# Designing a minibinder against an HNH endonuclease

The binder covers a surface of an HNH endonuclease where an aromatic-rich loop and short helix lie between helices bearing arginines. It is an 83-residue minibinder that meets this surface with its first, fourth and fifth helices. All structures and binding effects described here come from computation, not measurement.

Target sequence: MDTCLKCGGTFKIEDLCKDSRDRRGYRRRCHPCQAAMTKEANRNSDRDSNVTNRKKRDLIREAKSVPCADCGNKFPYYVMDLDHLPEYEKKFQLGKYLQHKLIDIEEELKKCEAVCANCHRFRTHNRGYKIRE

Starting binder sequence: QSLPDVAKELEREYGEEAEKLFDSDEDEMIKAMVRLYKRFVKKHPEFKKMLEEDPDKFLDELARKRDPDAMFLLTLIMRIMNQ

Structure prediction before any mutation:
Amino acid sequence: MDTCLKCGGTFKIEDLCKDSRDRRGYRRRCHPCQAAMTKEANRNSDRDSNVTNRKKRDLIREAKSVPCADCGNKFPYYVMDLDHLPEYEKKFQLGKYLQHKLIDIEEELKKCEAVCANCHRFRTHNRGYKIRE
Amino acid sequence: QSLPDVAKELEREYGEEAEKLFDSDEDEMIKAMVRLYKRFVKKHPEFKKMLEEDPDKFLDELARKRDPDAMFLLTLIMRIMNQ
Repeated sequence: MDTCLKCGGTFKIEDLCKDSRDRRGYRRRCHPCQAAMTKEANRNSDRDSNVTNRKKRDLIREAKSVPCADCGNKFPYYVMDLDHLPEYEKKFQLGKYLQHKLIDIEEELKKCEAVCANCHRFRTHNRGYKIRE
Repeated sequence: QSLPDVAKELEREYGEEAEKLFDSDEDEMIKAMVRLYKRFVKKHPEFKKMLEEDPDKFLDELARKRDPDAMFLLTLIMRIMNQ
């Protein structure tokens, strides 16, 4: 027998949540209280942001699923970068897209070209190369 | 070796990890970059000195190397720098 620290009730050890990290093998929390705490945590978490974040990730992945603007080769999306075109005003870095609304990401994407990491590095180097040499 | 051929080798060797890292947070991506860097400089010790002396040259030479490890390392570095 041991107590649930959340509700104060006394329970058999098999009725308390298992916890292999604990020296006793269980935590002092009954299953109903754990379920209530999980439900409260899920309600306080932004469930819409999880779905929205997946939509944001899909939008960025799709934007990277085109041939490189510089070399013309088609690469896996994860080697592609979104390079902001200098003629457009940059409102935010697309690397931080999860911090922004879907509509704002869509608008910012119109200011970018997809380039592979190799070509992106050469674009960045060429823009700053004159200063170094 | 062409960049598309290098990317196919990268996809074969790292594709599953790369897709998981695309969905991961910055801490996991940095850990992956450090692991890859350590393996890379074991095979290519000249790059360790190059990074210490001239980080811009280090990145440029990664981009020129036409090697799947170099391409994936550059990909991770550029992603972290642009976050």

Each trial makes substitutions in the binder and is compared with the parent sequence, the best design up to that point.

## 1. What does Leu10Gln/Asp60Ser do?

Predicted binding is sharply reduced, and the variant cannot be placed reliably on the target. In the parent, Leu10 of helix 1 rests against target Val79, and Asp60 of helix 4 forms a salt bridge with target Arg121. Glutamine is more polar and serine is uncharged, so either could be responsible.

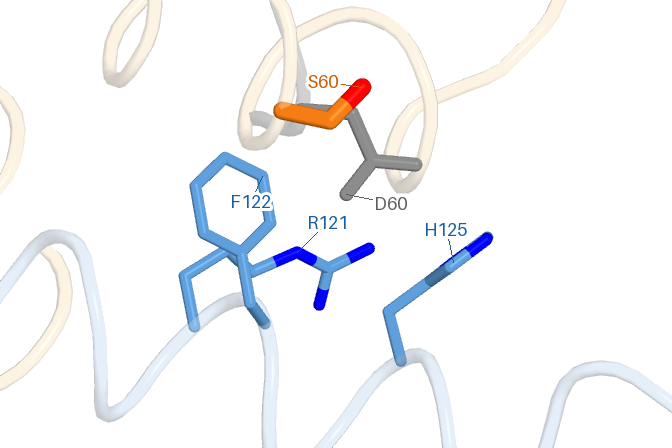
Asp60Ser laid onto the parent's pose near target Arg121, Phe122 and His125, with the old side chain gray, the new one orange and target residues blue. Dashes in these pictures mark polar contacts in a single prediction; the text counts only contacts that most of the models share.

## 2. How does Leu10Phe/Phe22Gln fare?

It scores below the parent sequence. Phe10 reaches target Tyr78 as well as Val79. At the end of helix 1, Gln22 hydrogen-bonds to target Lys64 and touches Tyr77 and Tyr78, but gives up the old ring's contacts with Ile60 and Arg61. That lost nonpolar cover may outweigh the new bond.

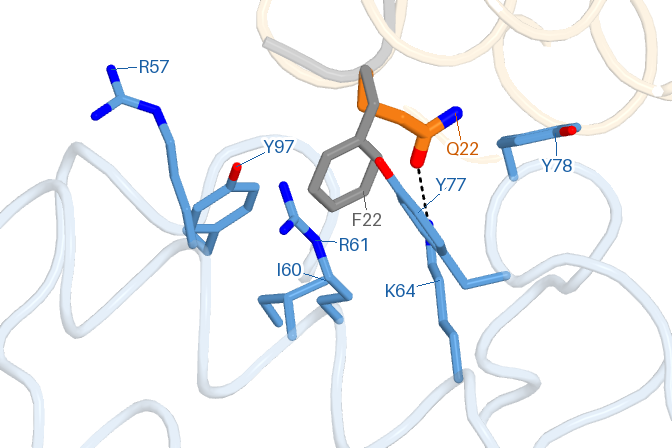
Phe22Gln with target Ile60, Arg61, Lys64, Tyr77 and Tyr78.

## 3. What follows from Leu10Tyr/Leu59Met?

The variant is predicted to bind more weakly. Tyr10 adds contact with target Tyr78, and Met59 lies against target Arg121 as leucine did. Binder Arg79, however, loses its hydrogen bond to the target's Tyr78 backbone, which may contribute to the decline.

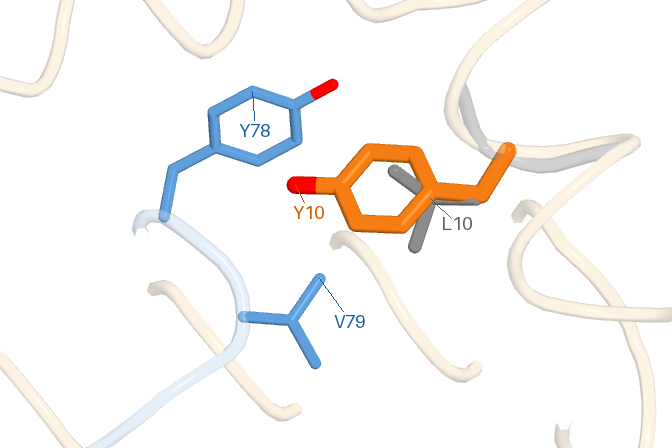
Leu10Tyr with target Tyr78 and Val79.

## 4. What is the effect of Ala7Gly/Lys20Arg?

Predicted binding is improved, and this becomes the parent sequence. Ala7 sat against target Phe75, whereas Gly7 only grazes Phe75 and Pro76. Position 20 makes no lasting target contact with either residue. Binder Pro4 leaves Phe75, but binder Met71 gains contacts with target Phe75, Val79 and Cys116. Removing a methyl group may let helix 5 settle closer, though the two substitutions are not tested apart.

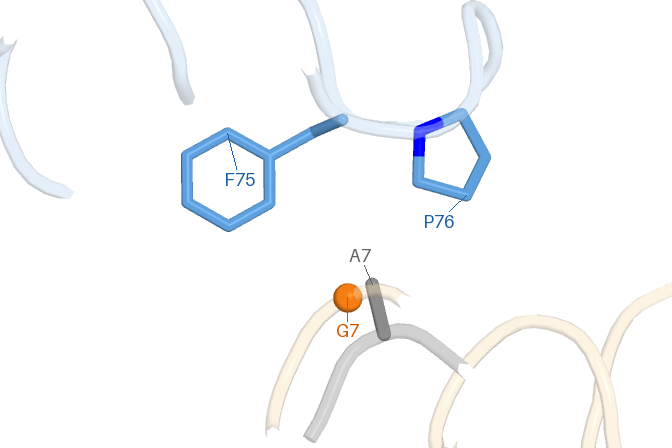
Ala7Gly with target Phe75 and Pro76.

## 5. How does Glu26Leu/Leu74Ile compare?

This pair scores above the parent and is carried forward. Position 26, in helix 2, stays out of the interface. In helix 5, Ile74 meets target Ala117 and Asn118 more lightly than leucine did. Binder Asp60 gains a hydrogen bond to target His125, while binder Met71 loses touch with Cys116 and Asn118. The new bond may help, but the contacts offer no clear explanation.

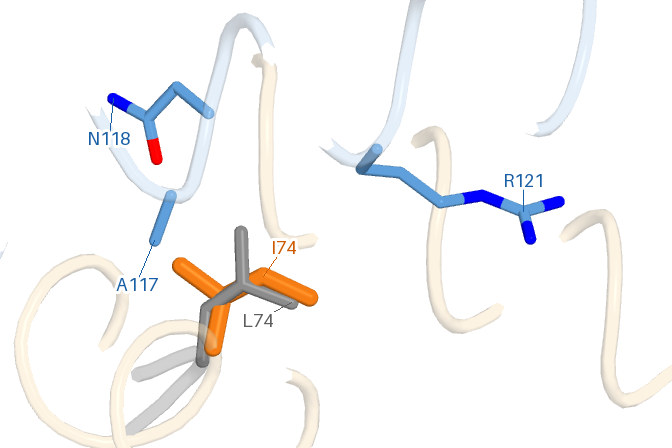
Leu74Ile with target Ala117, Asn118 and Arg121.

## 6. What happens with Leu10Phe/Asn82Gln?

The variant scores far below the parent. Phe10 keeps leucine's contacts with target Tyr78 and Val79. Asn82 only skimmed the target, while the longer Gln82 hydrogen-bonds to target Asp81. Elsewhere, binder Phe22 leaves target Arg61, binder Asp23 loses its salt bridge to Arg57, and binder Met71 leaves Phe75. New polar contacts apparently fail to repay these losses.

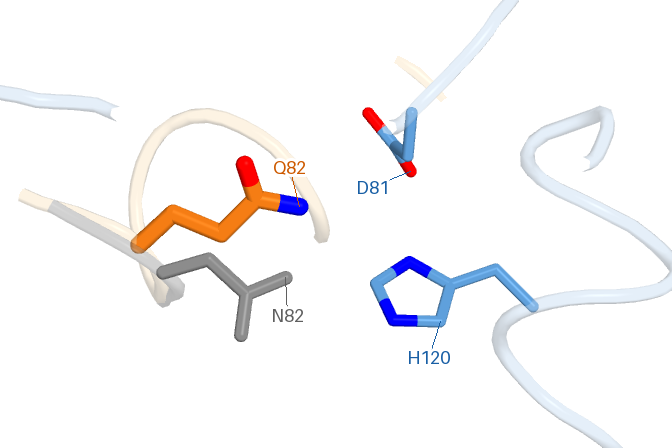
Asn82Gln with target Asp81 and His120.

## 7. What does Leu3Val/Arg64Gly/Ile74Leu do?

Predicted binding is greatly reduced. Val3 keeps contact with target Phe75 and adds Asn73, and the restored Leu74 rests on target Ala117. Gly64 all but loses the contact arginine made with target Phe122, and binder Met78 leaves target His120. Glycine both removes a side chain and tends to destabilize helices, making it a plausible but unproven cause.

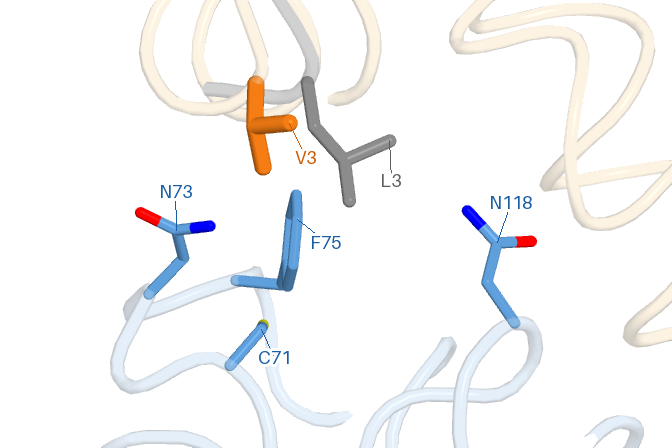
Leu3Val with target Cys71, Asn73, Phe75 and Asn118.

## 8. How does Leu3Tyr/Glu19Tyr/Met71Gln fare?

It falls far below the parent, with no dependable binding arrangement. The parent's Leu3 and Met71 both touch target Phe75, Met71 also reaches Val79, and Glu19 lies along target Tyr77 and Tyr78. Bulkier rings and a polar glutamine may disturb the fit to this aromatic patch.

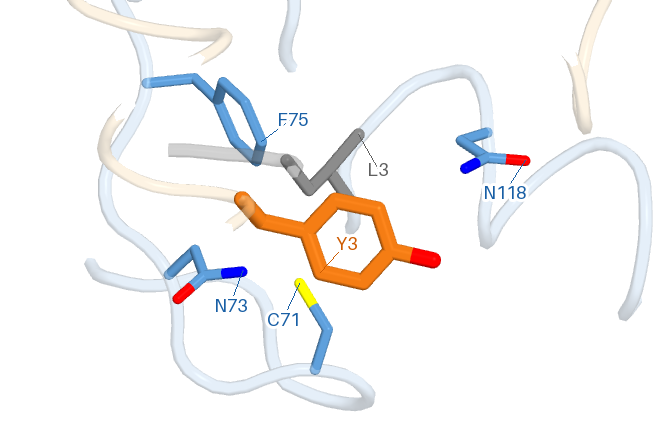
Leu3Tyr with target Cys71, Asn73, Phe75 and Asn118.

## 9. What comes of Leu10Met/Pro55Leu/Met78Gln?

Much weaker binding is predicted. Met10 retains target Tyr78 and Val79, and position 55 has no persistent target contact before or after. In helix 5, Met78 lay against target His120 and Arg121, whereas Gln78 hydrogen-bonds to Asp81 and the Ala117 backbone. Polar groups must shed water to form such bonds, so the exchange may be a poor one.

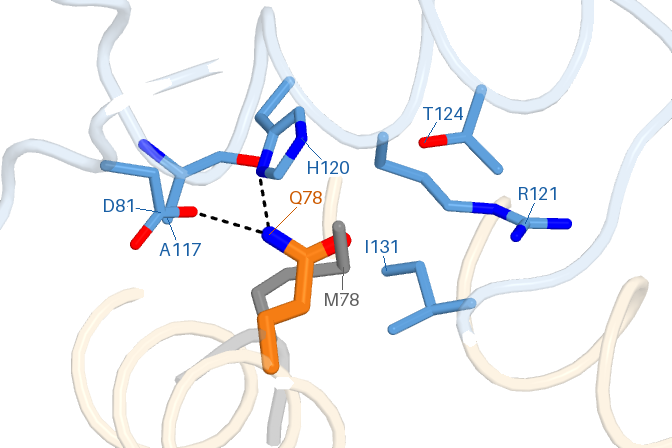
Met78Gln with target Asp81, Ala117, His120 and Arg121.

## 10. What is the effect of Glu11Phe/Ala63Arg?

Predicted binding drops steeply, and the binder's placement becomes uncertain. In the parent, Glu11 touches target Pro76, and Ala63 of helix 4 nestles against target Asn118, Arg121 and Phe122. Arginine could crowd that space and repel Arg121, although Phe11 may also contribute.

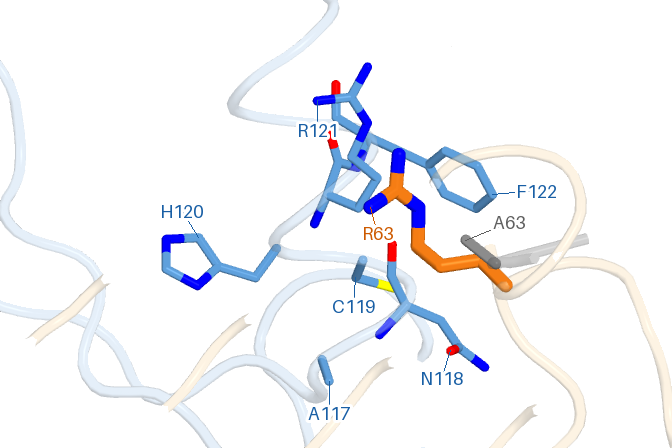
Ala63Arg laid onto the parent's pose near target Asn118, Arg121 and Phe122.

## 11. How does Glu11Phe/Leu59Ile/Ile74Arg compare?

This variant scores far below the parent, without a reliable model of the complex. Glu11's contact with target Pro76 and Leu59's with target Arg121 are both put at risk. Arg74 also brings a long, charged side chain to where isoleucine brushed target Ala117 and Asn118. Phe11 is shared with the previous trial, but neither trial isolates it.

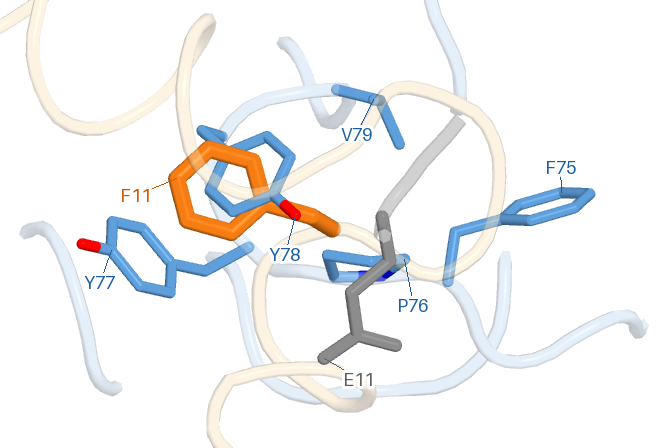
Glu11Phe laid onto the parent's pose near target Phe75, Pro76 and Tyr78.

## 12. What happens with Leu10Phe/Glu13Leu?

The pair is predicted to bind much more weakly. Phe10 keeps target Tyr78 and Val79, and position 13 remains outside the interface. Despite new contacts elsewhere, binder Phe22 loses target Arg61 and Tyr77, and binder Asp23 loses its bridge to Arg57. As in trial 6, the far end of helix 1 seems to loosen.

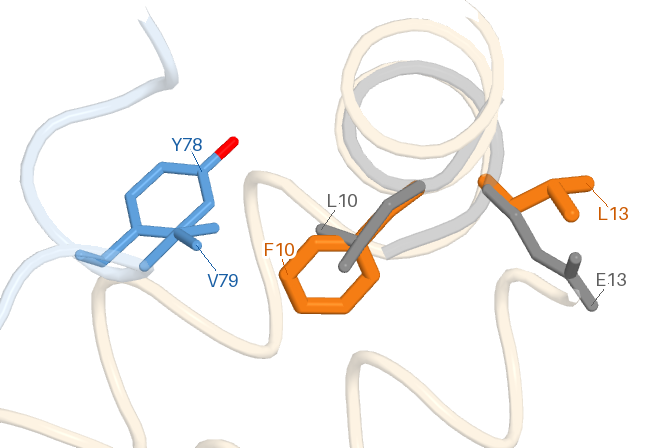
Leu10Phe and Glu13Leu with target Tyr78 and Val79.

## 13. What does Asp23Arg/Ala63Met/Ile74Val do?

Predicted binding is severely reduced, and no trustworthy placement emerges. Arg23, in the loop after helix 1, puts a positive charge where aspartate paired with target Arg57. Met63 adds bulk beside target Asn118, Arg121 and Phe122, while Val74 shortens a side chain that was only lightly engaged. Repulsion and crowding are both plausible causes.

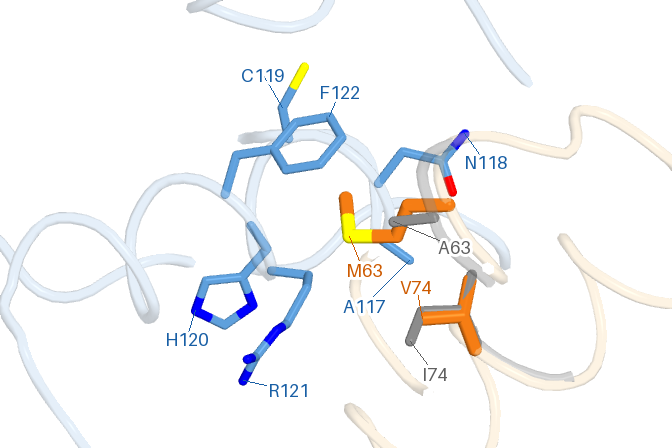
Ala63Met and Ile74Val laid onto the parent's pose near target Ala117, Asn118, Arg121 and Phe122.

## 14. How does Leu10Phe/Phe22Tyr/Leu36Val fare?

It is predicted to bind more tightly and becomes the parent sequence. Phe10 retains target Tyr78 and Val79, and position 36, in helix 2, stays clear of the target. Tyr22 keeps the old ring's contacts with target Arg61 and Tyr77, adds Lys64 and Tyr78, and hydrogen-bonds to Lys64. Binder Glu19 gains a hydrogen bond to target Tyr77, and binder Leu3 reaches Asn118.

Gln22 also bonded to Lys64 in trial 2, but lacked a ring. Tyrosine offers both features and may be what lets this Phe10 variant improve, although Val36 could play a part.

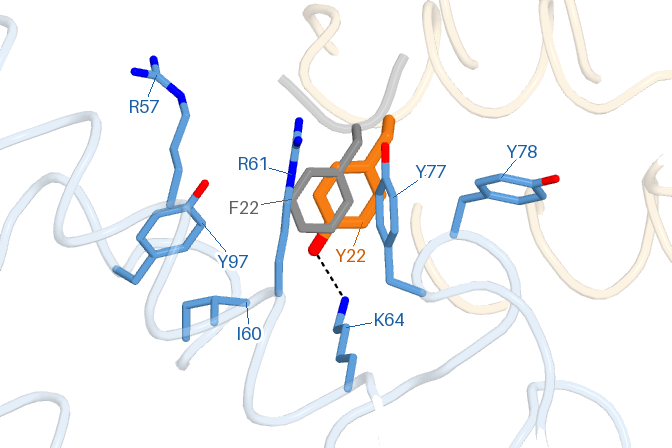
Phe22Tyr with target Arg61, Lys64, Tyr77 and Tyr78.

## 15. What follows from Ala18Lys/Tyr22Trp/Ala63Ile?

The variant scores far below the parent and cannot be positioned with confidence. Lys18 replaces a small residue against target Tyr78, Trp22 removes the hydroxyl suited to bonding with target Lys64, and Ile63 adds a branched side chain beside target Asn118. All three are larger than before, suggesting crowding.

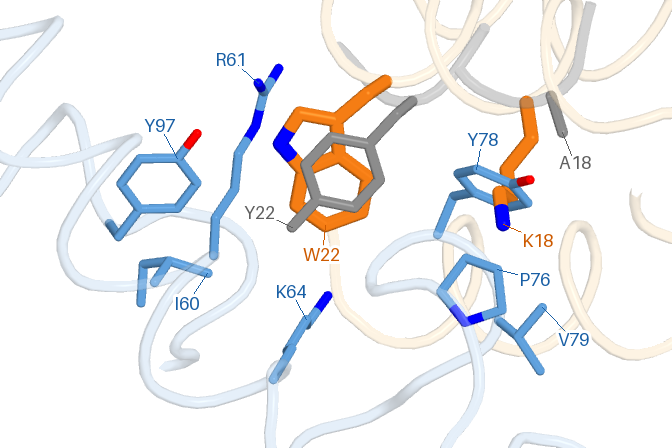
Tyr22Trp and Ala18Lys laid onto the parent's pose near target Arg61, Lys64 and Tyr78.

## 16. What is the effect of Pro4Phe/Ala63Leu?

Predicted binding is strongly reduced, with no well-defined complex. The parent's Pro4 touches target Asn73, and its Ala63 sits close enough to target Asn118 for a backbone hydrogen bond. Every larger residue tried at position 63 accompanies the same loss of placement. This suggests a tight space, though each came with other substitutions.

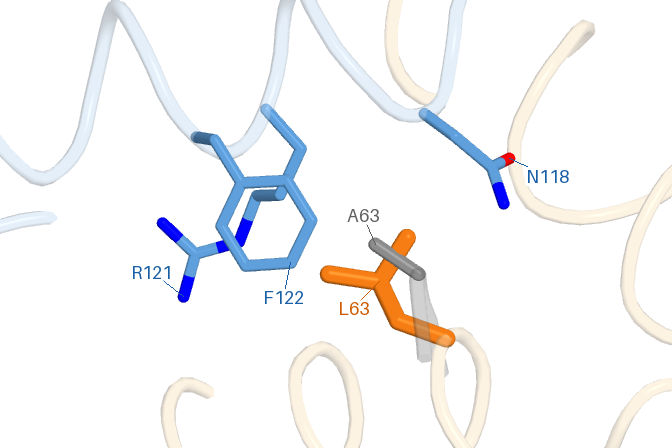
Ala63Leu with target Asn118, Arg121 and Phe122.

## 17. How does Leu3Val/Phe10Val compare?

Far weaker binding is predicted. Val3 keeps target Phe75 but trades Asn118 for Asn73, and Val10 scarcely reaches target Tyr78 and Val79. Binder Tyr22 and Asp23 lose their contacts with target Arg61, and binder Asp56 leaves Ile131. The shorter side chains probably leave helix 1 less well supported.

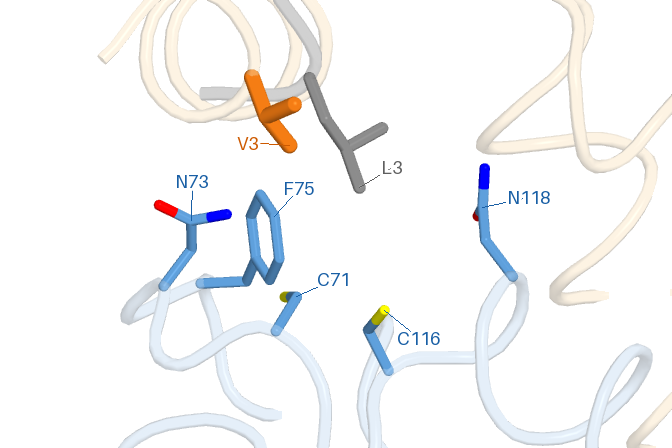
Leu3Val with target Asn73, Phe75, Cys116 and Asn118.

## What does this target want from a binder?

The best design comes from trial 14 and scores far above the start. It carries Ala7Gly/Leu10Phe/Lys20Arg/Phe22Tyr/Glu26Leu/Leu36Val/Leu74Ile, and its interface is predicted with confidence.

Final binder sequence: QSLPDVGKEFEREYGEEAERLYDSDLDEMIKAMVRVYKRFVKKHPEFKKMLEEDPDKFLDELARKRDPDAMFLITLIMRIMNQ

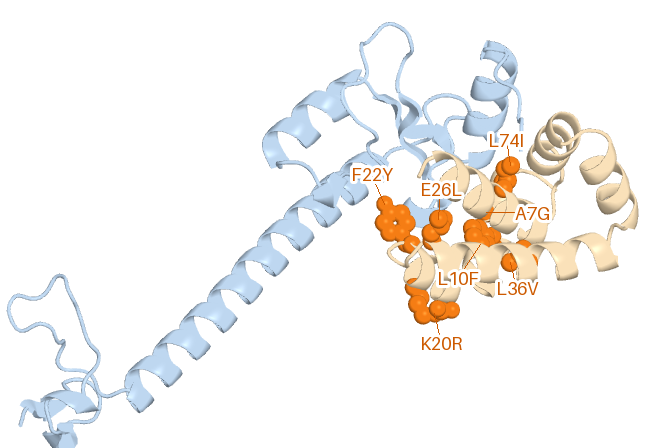
The final complex, with the target pale blue, the binder pale orange and side chains that differ from the start as orange spheres.

The predictions favor nonpolar cover for the target's Phe75, Tyr78 and Val79, supplied by binder Leu3, Met71 and leucine or phenylalanine at position 10, with little bulk at position 7. At binder position 22, they favor tyrosine, which lies against target Arg61 and Tyr77 while bonding to Lys64.

They also favor acidic partners for the target's arginines: binder Asp23 for Arg57 and Arg61, and binder Asp56 and Asp60 for Arg121. Binder Leu59, Ile74 and Met78 give Arg121 nonpolar neighbors, while a small Ala63 and the long Arg64 meet target Phe122.

Since no substitution is tested alone, the cautions are inferences. The predictions disfavor enlarging binder position 63, shortening positions 3 and 10, removing the acids at 23 and 60, and trading nonpolar side chains at 10, 22, 71 or 78 for glutamine, even when it makes new hydrogen bonds.